The target was DUF5405 domain-containing protein.

Target sequence: MNINIGDKYIIESNAHDFILYEVRIVQQGKTAGQETKARLGYFSKLEQLIKALVSHDIKSDEINSFQDMQQKIENLALQCEKAFSEISK

Starting minibinder: DEFEREYQTILKLGFALIMVLFVKAKKSPKETKEVRRLIREASKAVTAGDFKEADRLADKVLAGVEKLLQ

Folding the sequences together gives this model.
Amino acid sequence: MNINIGDKYIIESNAHDFILYEVRIVQQGKTAGQETKARLGYFSKLEQLIKALVSHDIKSDEINSFQDMQQKIENLALQCEKAFSEISK
Amino acid sequence: DEFEREYQTILKLGFALIMVLFVKAKKSPKETKEVRRLIREASKAVTAGDFKEADRLADKVLAGVEKLLQ
């Protein structure tokens, strides 16, 4: 299983694990501008992955207020909702 | 301190919200009605600055999600 959470994250699963990736843009070299996947973690349960995803996304940018934090969470939640609706088919 | 507690409450709410959206994709609207109602109330509590109530409601949401995923 392979699920995109917006353009920033990828969730993969196999028989034993859920794997969270962050999509990154190569900054230098002959592949500059191309996307790569940076593995953020392996999780035995999806719930653990989601907890890590929320924490990582919130901590990845400067947050100047709880309103900013709430906005980031709502944006992430919309991306997740779209992705989850695709897997329920 | 109070800032740290409020920060952790908002993280819990975000986790709870995304878990509600996950069960919404897996379960019927009738089965998820209560957790969907509770997460909306928790979000209102954060907007109103009532982080104690938001935390309490988020805990109830997560308990409901756990039951639905059994």

All structures and changes in binding described here were computed, and none was confirmed by measurement.

S43R+E66D was predicted to improve binding over the starting design. On the binder's second helix, S43 had only grazed the target's Q70, whereas the longer, positively charged arginine formed a salt bridge with target E74. Binder position 66, on the third helix, had no stable contact before or after. The salt bridge was the likelier source of the gain, although neither mutation was tested alone. Both were carried forward in the current lead.

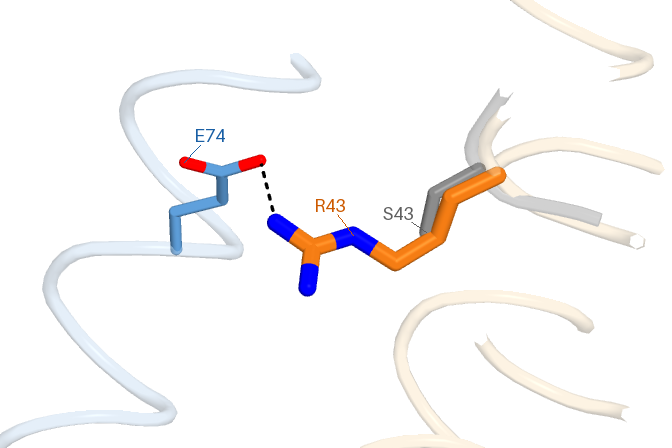
S43R beside target E74, with the old side chain in gray, the new one in orange and the target residue in blue. Only one of the repeated predictions is pictured each time, with dashes for its possible hydrogen bonds; some don't hold up in repeat predictions, and the text doesn't count them.

Our model estimated that L21F+F22D diminished binding relative to the current lead. Both positions lay on the binder's first helix. F21 kept leucine's contacts with target A77 and E81 and added L78. D22 still met target F84 but lost L46, and binder M19 lost target I50. Placing a short, charged side chain against a hydrophobic patch was the more plausible cause.

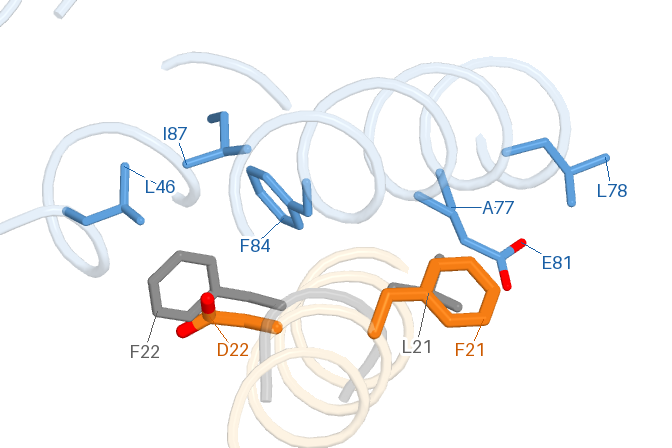
L21F+F22D among target L46, A77, L78, E81 and F84.

For I10K+K26R, predicted binding went down. K10, on the first helix, lay against target F66 and M69 as isoleucine had, while R26 made only a glancing contact with target I87. Binder L11 gained target V54, but binder F51 lost target F66. Lysine can pack through its carbon chain, yet its charge was probably unwelcome among these nonpolar neighbors.

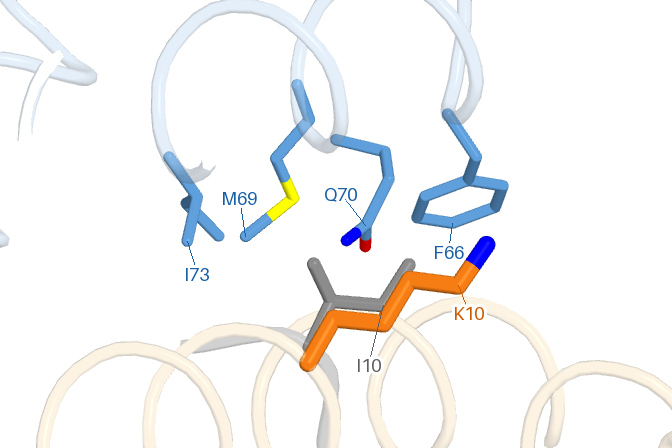
I10K near target F66, M69, Q70 and I73.

The modeling suggested that I18V+L21F, versus the current lead, greatly loosened binding. Binder I18 had sat at the heart of the interface, against target I50, L76, A77, C80 and F84, with binder L21 a helical turn away. The candidate could not be placed reliably on the target, so its new contacts were unknown. Valine, one carbon smaller, may have left that hydrophobic site underfilled.

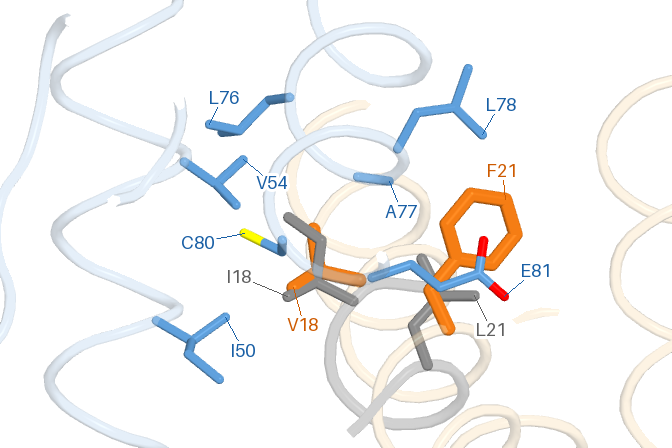
I18V+L21F with target I50, L76, A77, C80 and E81.

L21W+V46N was a probable large impairment, according to the prediction. Binder L21 had rested on target A77 and E81, while V46, on the binder's second helix, had only brushed target Q70. No dependable complex emerged. Tryptophan may have been too bulky, or asparagine may have destabilized its helix, and the pair could not separate these explanations.

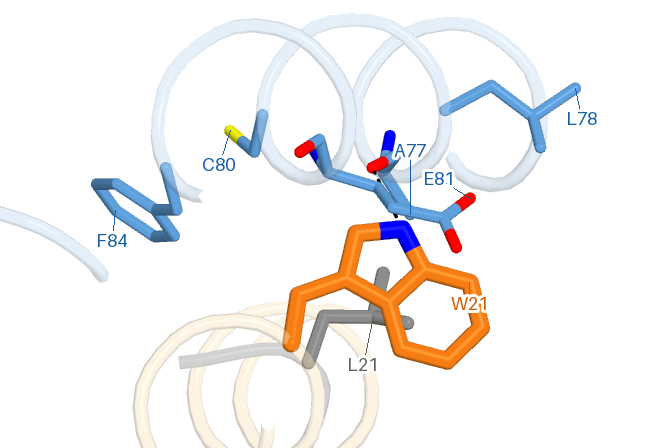
L21W with target A77, L78, C80, E81 and F84.

L17V+V46Y weakened computed binding. On the first helix, shortening L17 to valine reduced its packing against target A77 to a light touch. The larger Y46 offered little in return, merely skimming target F66 and Q70. Binder I10 picked up target I73, while binder F51 lost target F66. Leucine's reach may have mattered, since a small partner such as alanine leaves more space to fill.

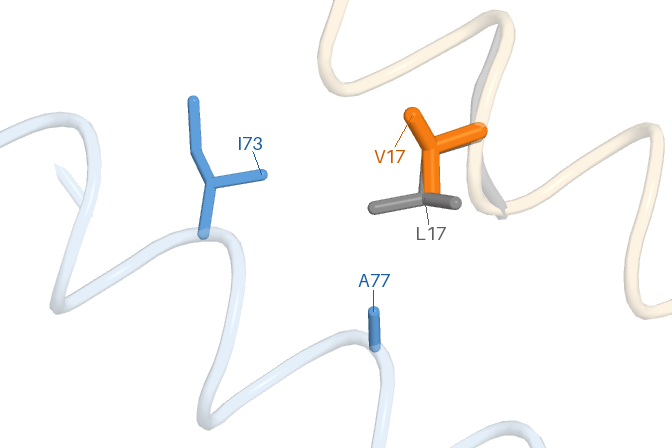
L17V opposite target I73 and A77.

By the model's estimate, L21P+F22I diminished binding. P21 retained target E81 but lost A77, whereas I22 kept target L46 and F84 and added I50. Binder L17 and R43 gained packing against target E74, but binder L11 lost target I58 and M69, and binder I18 lost target F84. Proline lacks the backbone hydrogen that a helix uses for hydrogen bonding, so these scattered shifts may have reflected a distorted first helix.

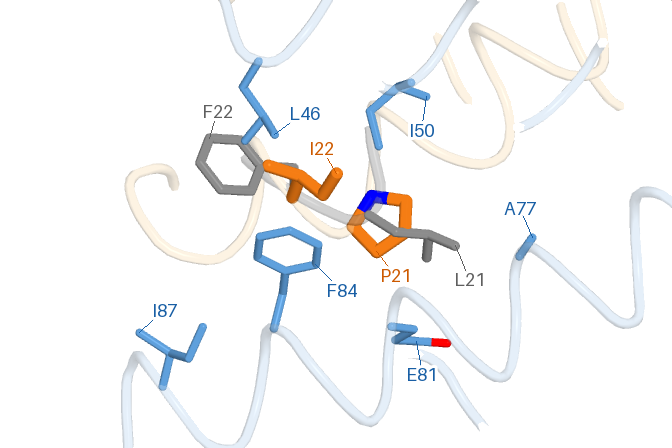
L21P+F22I among target L46, I50, A77, E81 and F84.

With I18V+F51D, expected binding went down sharply. The mutations trimmed the central isoleucine and put a charge on the third helix, where binder F51 had leaned on target F66. No trustworthy arrangement of the two proteins was found. Either loss of hydrophobic surface could have contributed, though a second severe result involving I18V strengthened the suspicion against it.

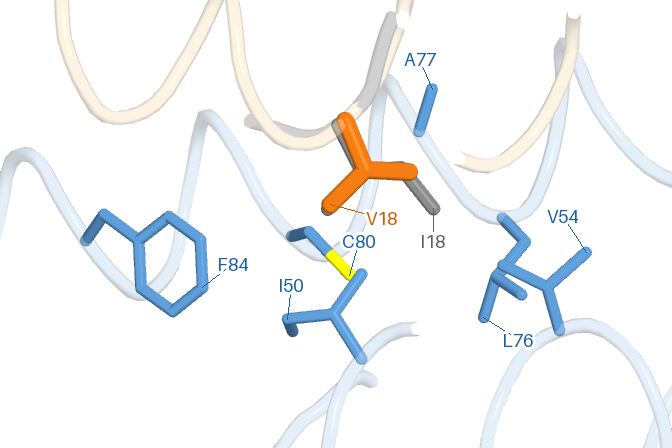
I18V surrounded by target I50, L76, A77, C80 and F84.

The modeled complex suggested that Y7L+L21K bound more loosely than the current lead. Early in the first helix, L7 preserved tyrosine's contact with target M69. K21 formed a salt bridge with target E81 but gave up A77. Binder R43 gained packing against target E74, while binder L11 lost target I58 and M69. The new charge pair apparently did not repay the lost nonpolar packing.

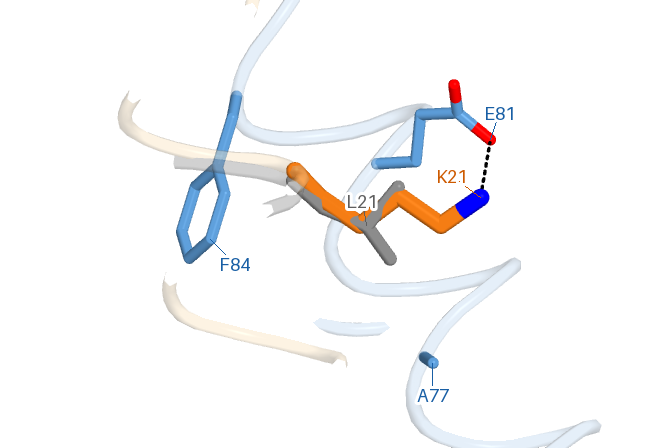
L21K beside target A77, E81 and F84.

For F3Y+E6F, the computed verdict was a probable severe impairment. Binder F3 and E6, near the start of the first helix, had both pressed against target F66. Adding a hydroxyl to one and replacing the other with an aromatic ring might have crowded this end of the interface, but the resulting structure was too uncertain to show a cause.

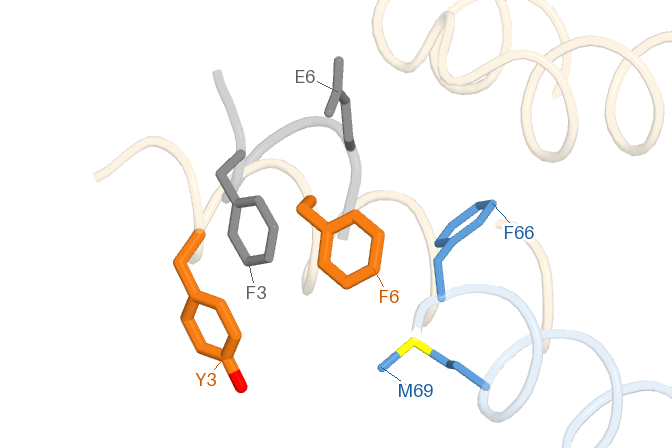
F3Y+E6F near target F66 and M69.

G14M+F15Q had essentially no effect on predicted binding. Midway along the first helix, G14 had scarcely reached target V54 and I73, whereas methionine packed against both, plus I58 and L76. Binder F15 had covered target E47, I50 and K51; glutamine kept K51, lost I50 and hydrogen-bonded to the backbone of E47. Binder M19 gained target L46, while binder L11 and I18 lost target M69 and A77, respectively. Gains and losses may have canceled, and the pair was not kept.

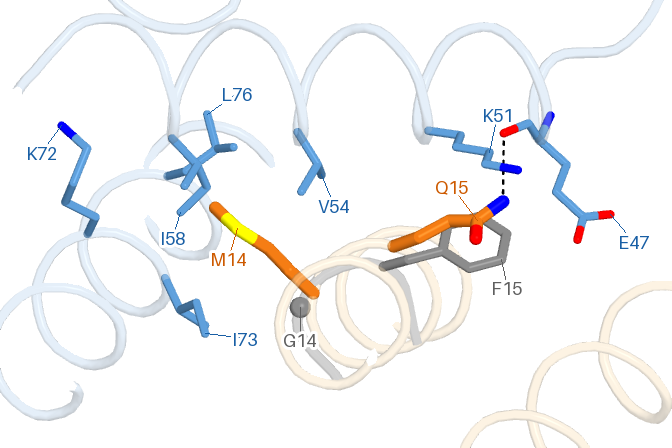
G14M+F15Q with target E47, K51, V54, I58, I73 and L76.

Our model estimated that Y7T+F22Q greatly diminished binding. The binder's two aromatic residues had occupied widely separated sites, Y7 on target M69 and F22 on target L46 and F84. Smaller, polar replacements plausibly weakened the helix's hold at both ends, although no credible bound structure was available to check this.

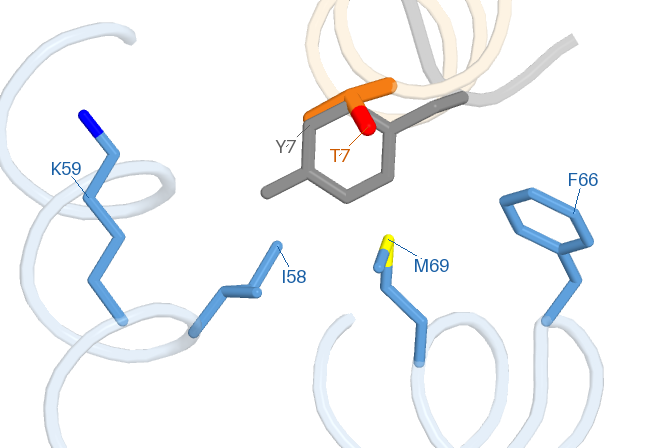
Y7T near target I58, K59, F66 and M69.

With L21P alone, predicted binding fell steeply. The leucine that had lain on target A77 and E81 was gone, and the binder could no longer be positioned with confidence. Here the damage belonged to a single mutation, probably through both lost packing and helix disruption. Why the same proline had cost less alongside F22I remained unclear.

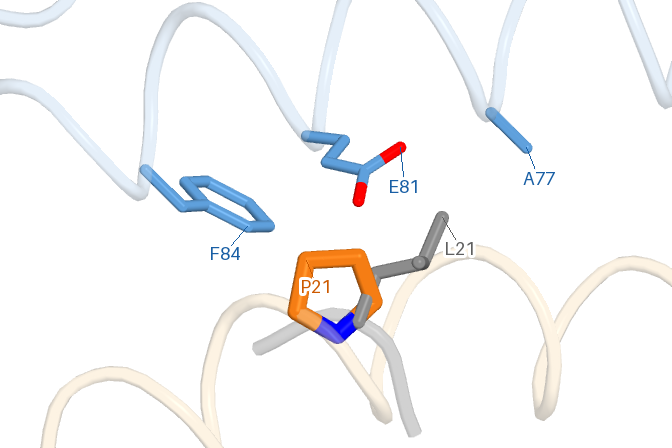
L21P facing target A77, E81 and F84.

Modeling suggested that I18F+V46N, compared with the current lead, loosened binding considerably. No reliable complex showed what replaced the packing of binder I18 or the faint contact between binder V46 and target Q70. Phenylalanine may have overfilled the site around target I50, L76 and C80. Together with the valine results, this hinted at a close fit for isoleucine, though position 18 was never mutated alone and V46N had also appeared in another severe loss.

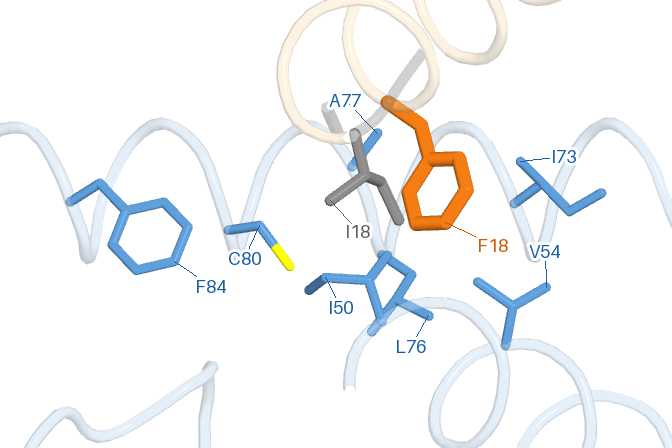
I18F among target I50, V54, L76, A77, C80 and F84.

F15T was a probable large improvement in modeled binding. Threonine kept the contacts with target I50 and K51 and gave up E47. A turn away, binder L11 exchanged target I58 and M69 for K51, V54 and S55, while binder I10 lost target F66. Removing the bulky ring may have let the first helix settle better against the target helix. Glutamine had brought no such gain, but it was longer than threonine and had come with G14M. F15T joined the current lead.

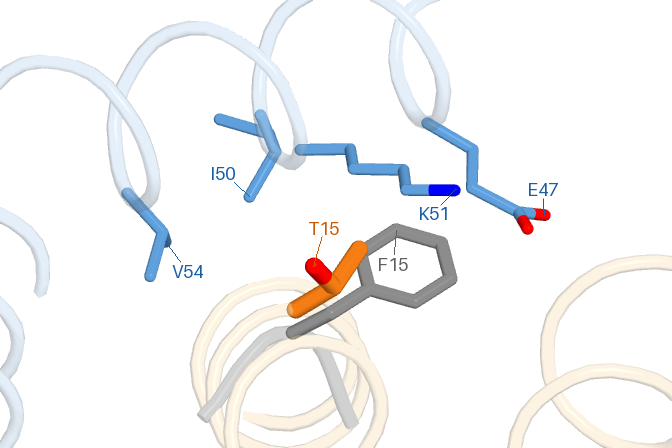
F15T beside target E47, I50, K51 and V54.

A25M+F51Y was predicted to weaken binding relative to this new lead. Late in the first helix, M25 kept alanine's contact with target F84 and extended to S85. Binder F51 by now only grazed target F66, as did its tyrosine replacement, and binder I10 regained that same partner. These contacts did not explain the decline, a reminder that a larger interface need not be a better one.

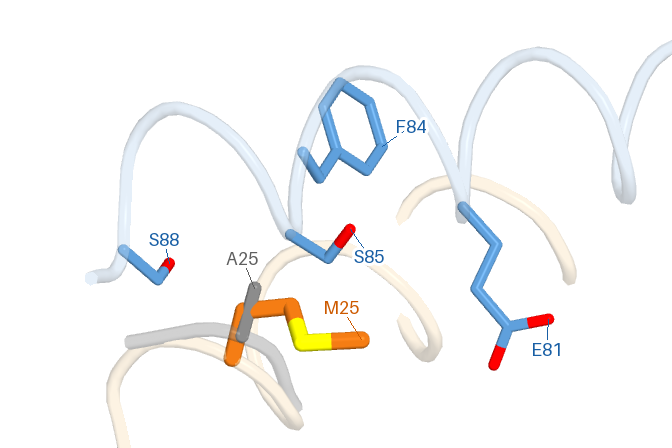
A25M with target E81, F84, S85 and S88.

The model estimated that T15P+K26I sharply diminished binding. P15 touched target K51 and V54 but lost I50, and binder L11 left target K51, V54 and S55 to return to M69. New packing appeared between binder I26 and target I87 and S88, binder I10 and target F66, and binder V46 and target Q70, without compensating. A proline in mid-helix probably undid the seating that threonine had allowed.

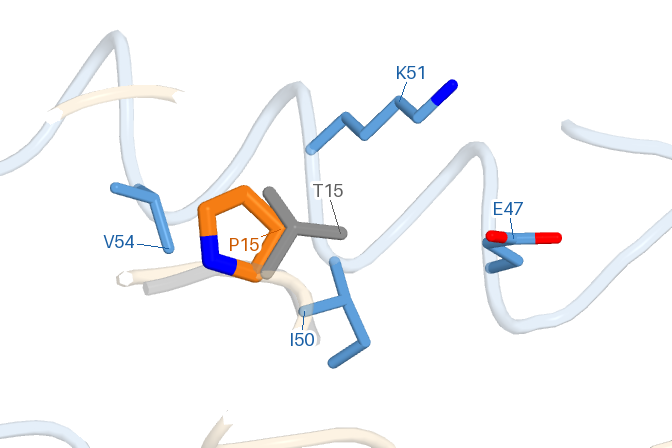
T15P beside target E47, I50, K51 and V54.

For L21F+K26I, computed binding stayed about where it was. F21 met target A77 and E81 just as leucine had, and I26 lightly touched target I87, where lysine had found no lasting partner. The current lead was retained. Phenylalanine thus seemed tolerable at binder position 21, which pointed toward F22D and I18V in the earlier losses, although those candidates had lacked F15T.

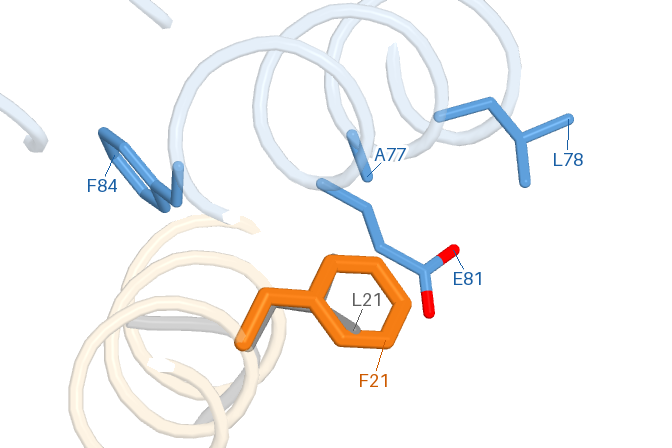
L21F against target A77, L78, E81 and F84.

The modeled complex suggested that L13Y+K26I, versus the current lead, tightened binding. On the first helix, L13 had made no persistent contact, but tyrosine, with its long reach and terminal hydroxyl, hydrogen-bonded to target E74. The binder's second helix also engaged more fully: R43 packed against target E74, V46 packed against target Q70, and T47 hydrogen-bonded to that same glutamine. Binder I26 again only brushed target I87, making L13Y the likelier contributor, though it was not tested alone. Both mutations were kept.

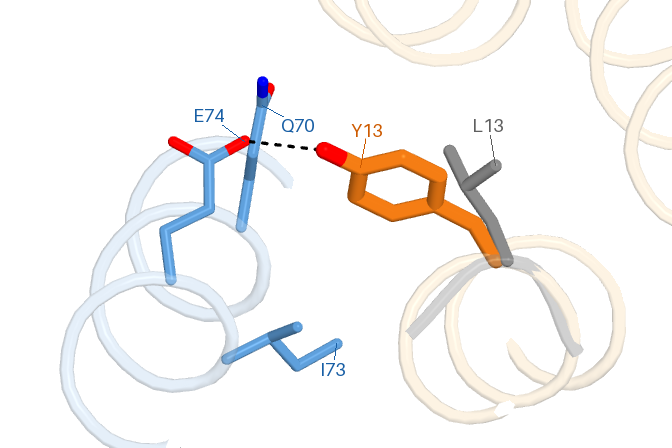
L13Y near target Q70, I73 and E74.

The best design overall carried L13Y+F15T+K26I+S43R+E66D. It was predicted to bind far better than the start, and its interface was modeled with confidence.

Final sequence: DEFEREYQTILKYGTALIMVLFVKAIKSPKETKEVRRLIREARKAVTAGDFKEADRLADKVLAGVDKLLQ

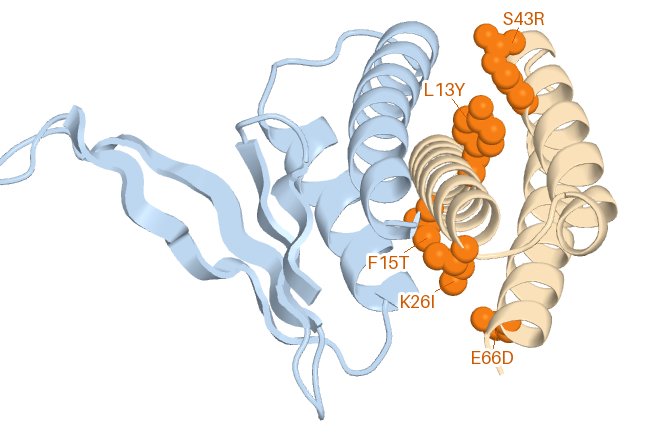
The whole final complex, with the target in pale blue, the binder in pale orange and side chains that differ from the start as orange spheres.

Overall, the predictions favored an unbroken first helix presenting a mostly hydrophobic face to the target's helices. At its center, binder I18 filled the site formed by target I50, L76, A77, C80 and F84. Around it, the favored binder residues were leucine at 17 over target A77, leucine or phenylalanine at 21 over target A77 and E81, and phenylalanine at 22 against target L46, F84 and I87. At the other end, binder F3, E6, Y7, I10 and F51 covered the patch formed by target F66 and M69. The clearest single preference was for compact threonine at binder position 15, with binder L11 lying against target K51, V54 and S55.

The predictions also favored polar partners beside this hydrophobic strip: binder Y13 and R43 for target E74, binder T47 for target Q70, and binder K24 for target E81. Binder D66 ended up near the like charge of target E47 and had no demonstrated benefit of its own. On the binder, the predictions argued against proline at 15 or 21, resizing I18, tryptophan at 21, and charged or polar replacements at 10, 21 or 22, with the caution that most of these lessons came from paired mutations.